The binder, a nanobody, covers a patch of β-strands on the Actinomycetes toxin RelE, along with the loops and helical segments around it. The strands offer leucine, valine, tyrosine and cysteine side chains, with polar and charged groups nearby. All structures and binding effects described here are computed, and none is an experimental measurement.

Target sequence: MTDWKWDYNPSEEYLTAGLPVGVVAEVERIANELAALGRDAETAGSRPEDKPGGLRNFPIFGGRGFIQFLAVPRHECVYICSVVWHG

Starting binder sequence: EVQLVESGGRLVRTGGSLRLSCAASGLTGIVIFSSWFRQAPGKEREVVADIADPGGITWHADFVKGRFTISRDNAKNTVYLQMNSLKPEDTAVYYCARLVLTPGGLIRHWGQGTQVTVSS

Modelled complex:
């Protein structure tokens, strides 16, 4: 699946506020890689054990942070829903 | 608490049009996207359309594409389904839903449903 996109949800401003420019760049690099996986993004990263739904985690810089994302095949889209950065 | 209230369902003739509304109150998380589903008698509930919040990507199921359009009014916290060129097979209870991100994960909230009946 080569036509998948990604988007911030609810918005870039909300999710990236206060993050270093380099962290935002890494989030976007990962988002592009996830979109390139297409449907396989549904099994990428790791599943949070204690949380319902289809959210998955992907580490940033070796675990110094992570993104939470949702792959939605009918939209052909990966949504970045949360960014956690520990510094 | 969270309430989703659908309105607009009624009896119409084949070829007619309807606009369904879904007003939300009490939402405390971040809405990822909003949806319309439908359930006909004896069938499973099926997704009709989605709209990403705050009004980004839209998606429509193939069986309604070109006839139905999902939209939203952020000021009213309301999602709509414009239904044109209605057919008897569109007869169903239509439900709105909101997929919400909370600290506990993704939660889907449902409305009570509104009946749409399309007569020959």
């Amino acid at each position: 699946m080569t036509d998948w996109k990604w988007d911030y949800n609810p918005s870039e401003e909300y999710l990236t506020a206060g993050l270093p420019v380099g962290v935002v760049a890494e989030v976007e690099r990962i988002a592009n890689e996830l979109a390139a996986l297409g449907r396989d993004a549904e099994t990428a990263g790791s599943r949070p054990e204690d949380k319902p739904g289809g959210l998955r985690n992907f580490p940033i810089f070796g675990g110094r942070g992570f993104i939470q994302f949702l792959a939605v095949p009918r939209h052909e889209c990966v949504y970045i829903c949360s960014v956690v950065w520990h510094g | 608490e969270v309430q989703l209230v659908e309105s607009g369902g009624r009896l119409v003739r084949t070829g007619g049009s309807l606009r369904l509304s879904c007003a939300a109150s009490g939402l405390t998380g971040i809405v990822i996207f909003s949806s319309w589903f439908r359930q006909a008698p004896g069938k499973e509930r099926e997704v009709v359309a989605d709209i990403a919040d705050p009004g980004g990507i839209t998606w429509h199921a193939d069986f309604v594409k070109g006839r139905f359009t999902i939209s939203r009014d952020n000021a009213k916290n309301t999602v709509y389904l414009q239904m044109n060129s209605l057919k008897p097979e569109d007869t169903a209870v239509y439900y709105c839903a909101r997929l919400v991100l909370t600290p506990g994960g993704l939660i889907r909230h449902w409305g009570q449903g509104t009946q749409v009946t399309v007569s020959s």

Numbering runs sequentially along each chain and follows no antibody scheme. Every swap is in the binder, and RelE residues are marked as the target's. Each mutant is compared with the parent, the best design up to that point.

## D50I in CDR2

D50I removes an aspartate that forms a salt bridge with target R74 and both hydrogen-bonds to and rests against target H75. The mutant underperforms badly in silico and cannot be placed on the target with confidence. Isoleucine is similar in size but has no charge or hydrogen-bond acceptor, which probably leaves this polar patch without a partner.

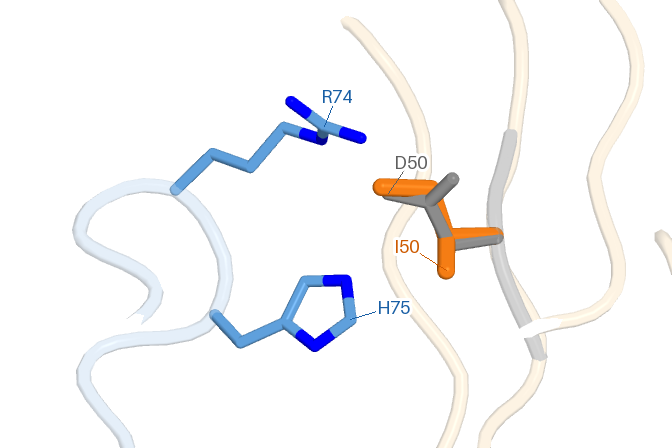
D50I laid onto the parent's pose beside target R74 and H75, with the old side chain gray, the new one orange and target residues blue. Dashes in these pictures mark polar contacts in a single prediction; the text goes by what most predictions agree on, which may be fewer bonds.

## L99E in CDR3

L99E puts an acid in place of a leucine that only grazes target L70. Predicted binding is essentially unchanged, and the parent stays. E99 finds no lasting contact, while binder F33 gains contact with target L70, V72 and Y79, and binder V47 leaves target R74. The leucine seems to contribute little to the interface.

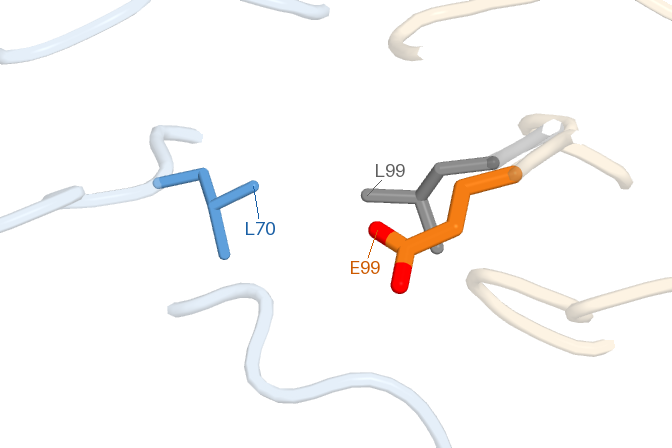
L99E near target L70.

## F33R in CDR1

Binder F33 lies against target H75, and F33R trades its ring for a long, positive side chain. The swap is predicted to impair binding severely. No reliable pose emerges, but a charge would plausibly fit poorly between nonpolar target L70 and V72 and positive target R74.

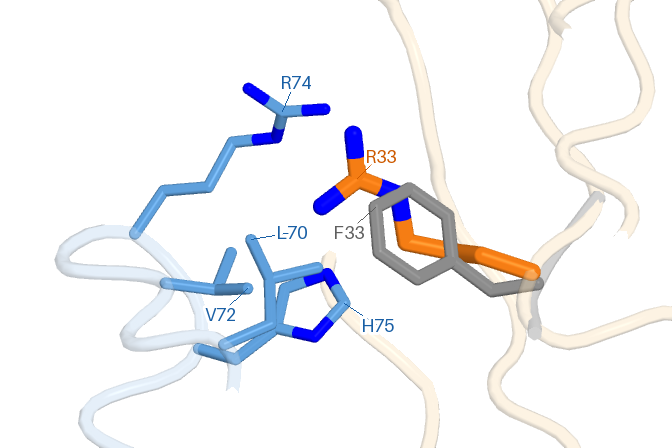
F33R laid onto the parent's pose, with target L70, V72, R74 and H75.

## F33W in CDR1

F33W enlarges the same ring next to target H75. This mutant underperforms in silico, and its placement is uncertain. Aromatic character alone does not seem to be enough, and the indole may be too large for the space. The starting design remains the parent.

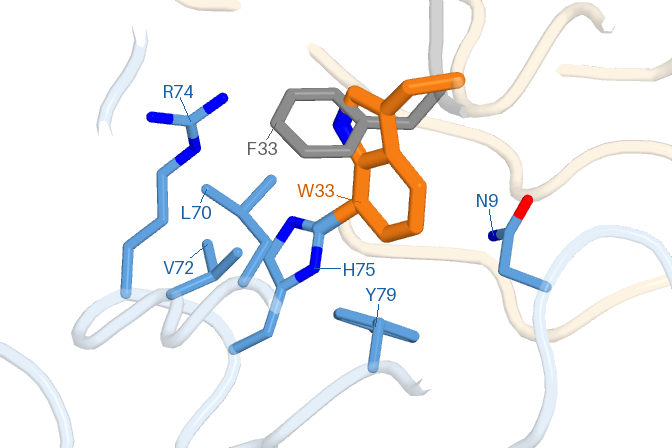
F33W among target N9, L70, V72, R74, H75 and Y79.

## P54S in CDR2

P54S replaces a proline resting on target P10 with a small polar residue. The mutant outperforms the parent in silico and takes its place. S54 hydrogen-bonds to target D7, binder F33 reaches target V72, and binder I57 meets target H75. Backbone hydrogen bonds from binder I32 to target N9 and from binder L106 to target P52 are lost. The new polar contact, perhaps aided by a less constrained loop, appears to outweigh those losses.

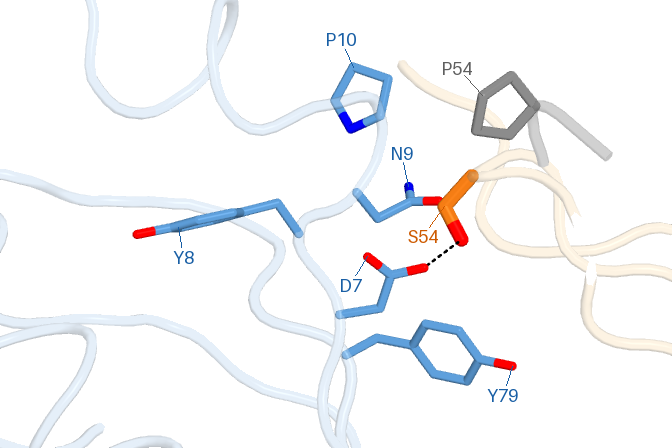
P54S with the old binder laid onto the new pose, near target D7, N9 and P10.

## I32T in CDR1

Binder I32 sits against target N9 and C81. I32T keeps a branched side chain but shortens it and adds a hydroxyl. The swap is expected to hurt greatly. T32 makes a backbone hydrogen bond to target N9 but loses the packing, and binder W59 loses its hydrogen bond to target R74. Although binder F33 picks up target L70 and Y79, a polar group beside target C81 is probably costly.

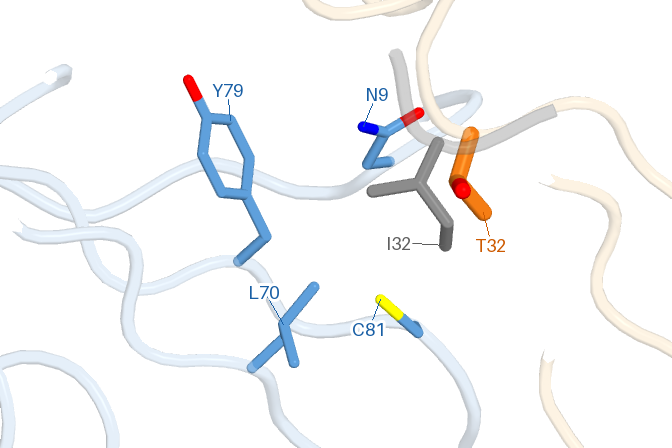
I32T beside target N9, L70, Y79 and C81.

## D50S in CDR2

D50S puts a small, neutral hydroxyl side chain where aspartate engages target R74 and H75. Binding is predicted to be greatly impaired, with no dependable pose. Since serine and isoleucine both fare poorly, the position likely needs the negative charge and its pairing with target R74.

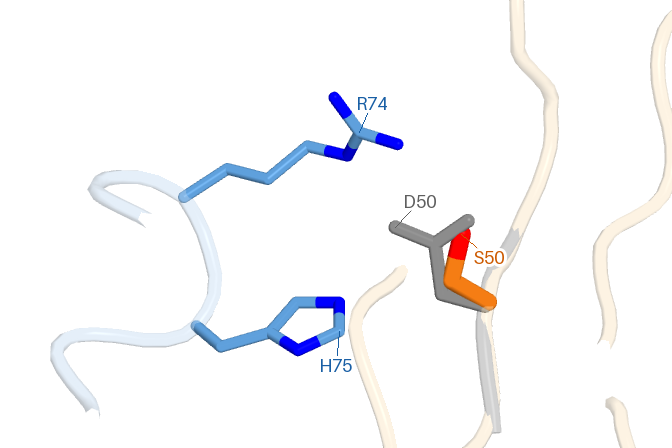
D50S laid onto the parent's pose, facing target R74 and H75.

## W59E in CDR2

W59E replaces a tryptophan that covers target R74 and H75 and hydrogen-bonds to the backbone of that arginine. In silico, the mutant underperforms. E59 touches only target H75 and forms no salt bridge, while binder L101 gains contact with target L55. A complementary charge apparently cannot stand in for the indole's broad face and NH donor.

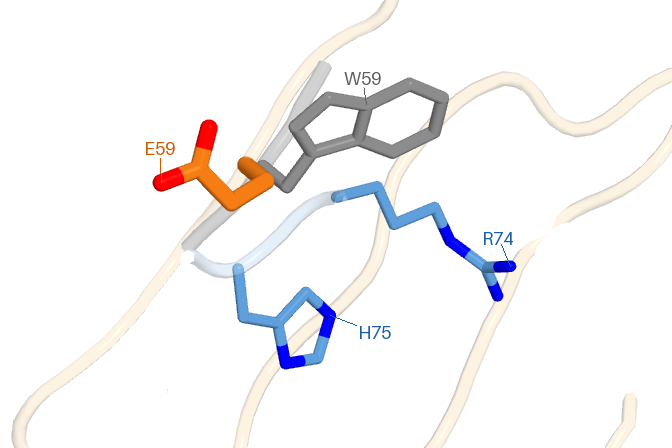
W59E next to target R74 and H75.

## I30V in CDR1

I30V trims a carbon from an isoleucine lying on target P10 and Y14. It is expected neither to help nor to hurt, and is not kept. V30 still touches target P10 but no longer reaches target Y14, which suggests that the tyrosine contact matters little.

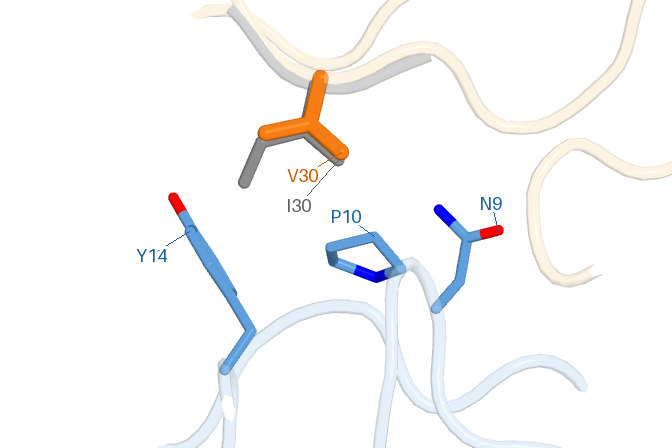
I30V with target N9, P10 and Y14.

## S35E in CDR1

Binder S35 is only just within reach of target R74, and S35E gives it a longer, acidic side chain. The swap is predicted to impair binding. E35 still only brushes the arginine. Binder I32 and L106 regain their backbone hydrogen bonds and binder F33 meets target Y79, so the contacts do not explain the decline. One possibility is the cost of partly burying an unpaired charge.

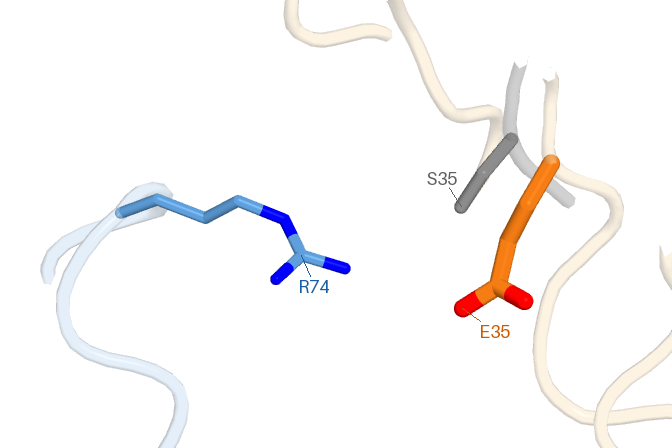
S35E near target R74.

## I30R/L106V in CDR1 and CDR3

I30R/L106V changes the isoleucine on target P10 and Y14 together with the leucine on target L55 and L70. The pair performs on a par with the parent in silico and is not carried forward. R30 keeps the old packing and hydrogen-bonds to the backbone of target N9 and C81. V106 gives up target L70, touches target G53 and L55, and pairs backbone to backbone with target P52. Binder I32 also recovers its bond to target N9. The swaps may each be neutral or may offset one another.

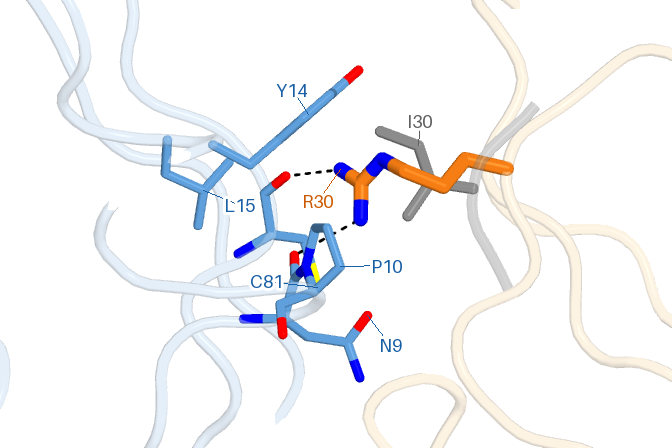
I30R among target N9, P10, Y14, L15 and C81.

## V31P/I32F in CDR1

Binder V31 makes a backbone hydrogen bond to target N9, and binder I32 leans on target N9 and C81. Changing both, as V31P/I32F, is expected to hurt. P31, which has no backbone NH, keeps no stable contact. F32 bonds to target N9 through its backbone and extends the packing to target L70 and Y79. Binder F33 and L106 gain contacts too, but binder A52 leaves target Y79 and binder S54 loses target D7. The proline, crowding by the new ring, or both could be responsible.

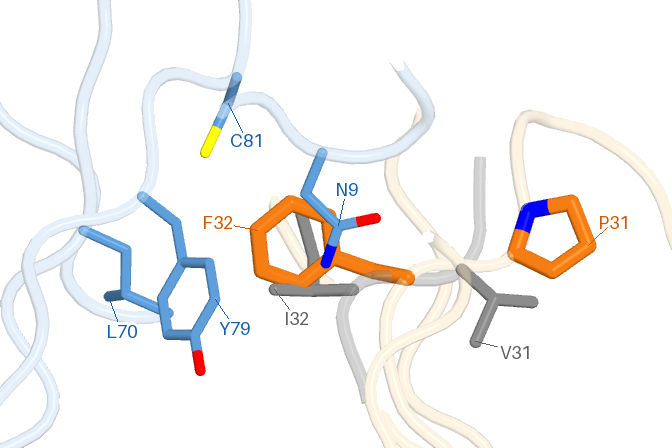
V31P/I32F with target N9, L70, Y79 and C81.

## L106F in CDR3

L106F puts an aromatic ring where leucine meets target L55 and L70. The mutant underperforms by a wide margin in silico. F106 touches the same residues, and binder I57 loses target H75, which hardly accounts for so large a drop. Given that valine is tolerated alongside I30R, the site may have little room for a bigger, more rigid side chain.

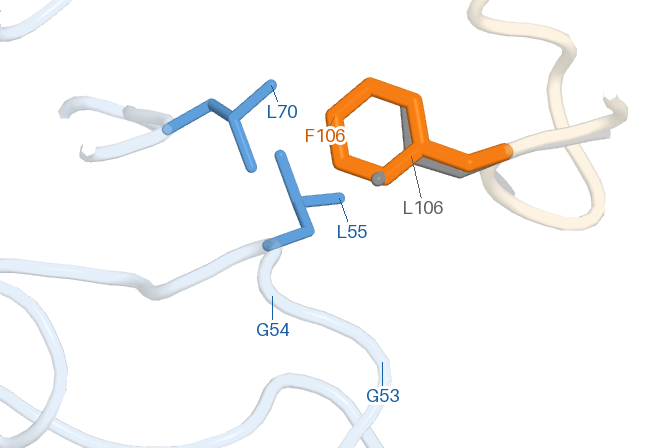
L106F beside target G53, G54, L55 and L70.

## I32V/F33I in CDR1

I32V/F33I shrinks two neighbors, the first resting on target N9 and C81, the second on target V72 and H75. Together the swaps are predicted to improve binding, and they join P54S in the parent. V32 retains target C81, I33 retains target V72 and H75, and binder L106 regains its backbone bond to target P52. Binder I57 loses target Y79, and binder W59 its hydrogen bond to target R74. Compact nonpolar side chains may fit the strands better, though neither swap can be credited alone.

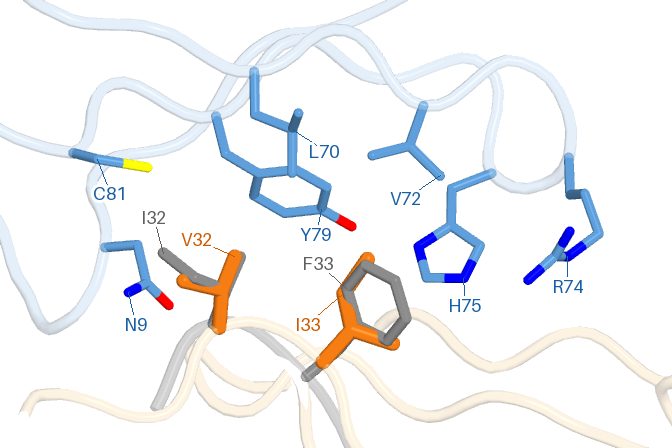
I32V/F33I with target N9, V72, H75, C81 and their neighbors.

## D53G in CDR2

D53G removes the side chain of an aspartate that makes only glancing contact with target N9. This is expected to help, and the mutant becomes the parent. Binder G53 forms a backbone hydrogen bond to target N9, binder I57 returns to target Y79, and binder W59 again bonds to the backbone of target R74. Glycine's flexibility may let the loop settle closer, and shedding an unpaired charge could also contribute.

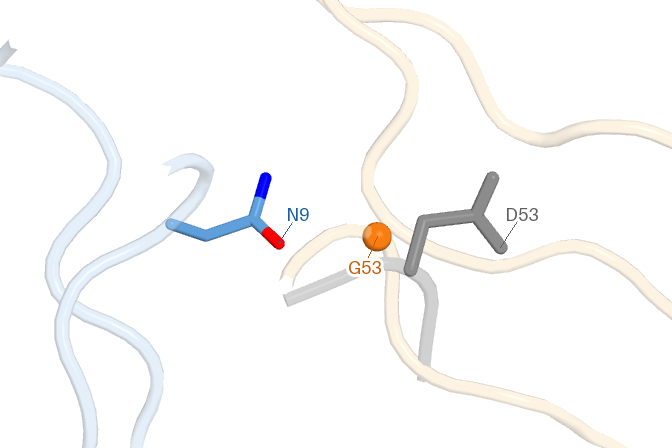
D53G next to target N9.

## W59H in CDR2

W59H substitutes a smaller ring for the tryptophan that spans target R74 and H75 and bonds to the arginine's backbone. The prediction is impaired binding. H59 touches target R74 without the hydrogen bond, and both it and binder I33 lose target H75. As with glutamate, the side chain probably lacks the indole's reach and area.

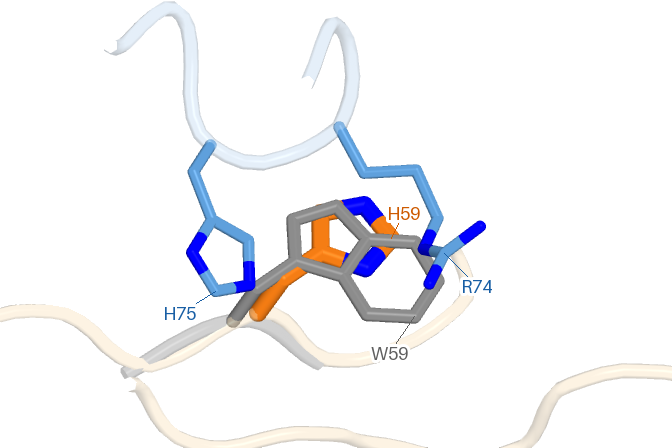
W59H against target R74 and H75.

## G104I in CDR3

G104I adds a branched side chain to a glycine that skims target K51 and P52. The mutant matches the parent in silico, so glycine stays. I104 rests against target K51, but binder P103 loses its backbone hydrogen bond to that lysine. The gain and loss may cancel.

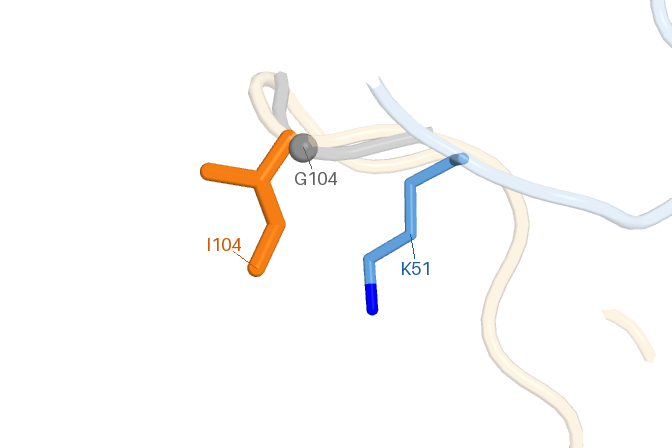
G104I beside target K51.

## G104L in CDR3

G104L places leucine at the same glycine on the fringe of target K51 and P52. Little change in binding is expected, and the parent is retained. L104 makes no more than marginal contact with either residue, so extra nonpolar bulk seems to have little to engage here.

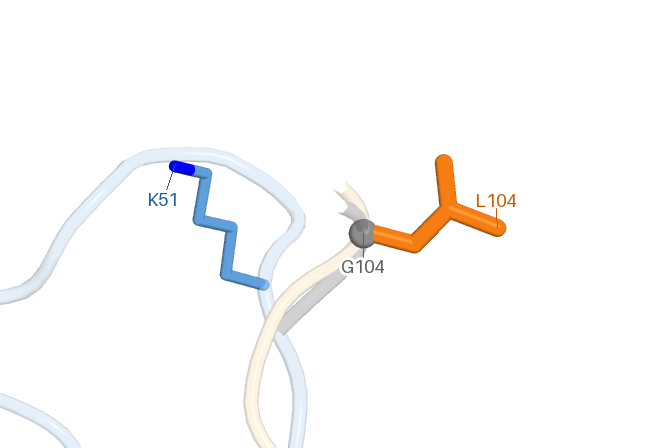
G104L beside target K51.

## The final design and the target's preferences

The best design of the series carries I32V/F33I/D53G/P54S. It far outperforms the starting binder in silico, and its interface is predicted with confidence.

Final binder sequence: EVQLVESGGRLVRTGGSLRLSCAASGLTGIVVISSWFRQAPGKEREVVADIAGSGGITWHADFVKGRFTISRDNAKNTVYLQMNSLKPEDTAVYYCARLVLTPGGLIRHWGQGTQVTVSS

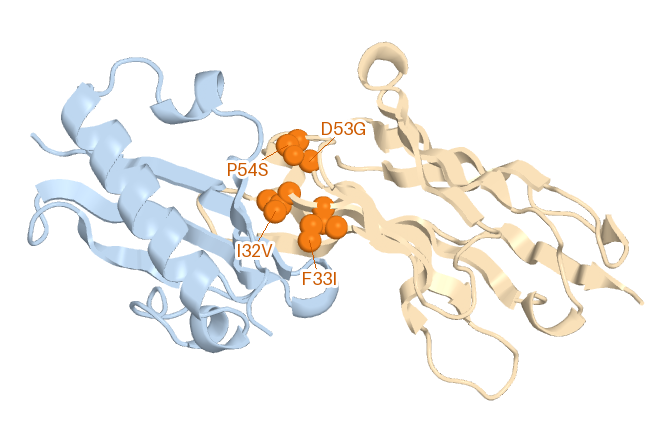
The final complex, with the target pale blue, the binder pale orange and the side chains that differ from the start as orange spheres.

At target R74 and H75, the predictions favor aspartate at binder position 50 for the salt bridge and tryptophan at 59 for broad packing and a hydrogen bond to the backbone. Neutral replacements at 50 and smaller ones at 59 are disfavored, as is an extra acid at 35.

Over target C81, V72 and H75, they favor compact nonpolar residues at binder positions 32 and 33, with valine and isoleucine the best pair tried. Threonine at 32 and arginine or tryptophan at 33 fare poorly, as does V31P/I32F. Against target L55 and L70, binder position 106 suits leucine far better than phenylalanine.

Along target D7 and N9, the favored residues are small: glycine at binder position 53 and serine at 54, whose backbones bond to the asparagine while the serine also reaches the aspartate. Binder positions 30, 99 and 104 tolerate the swaps tried but gain nothing from them. Overall, the predictions favor a paired charge and a broad ring at the target's arginine, modest aliphatic side chains on its strands, and a CDR2 loop that lies close enough to hydrogen-bond.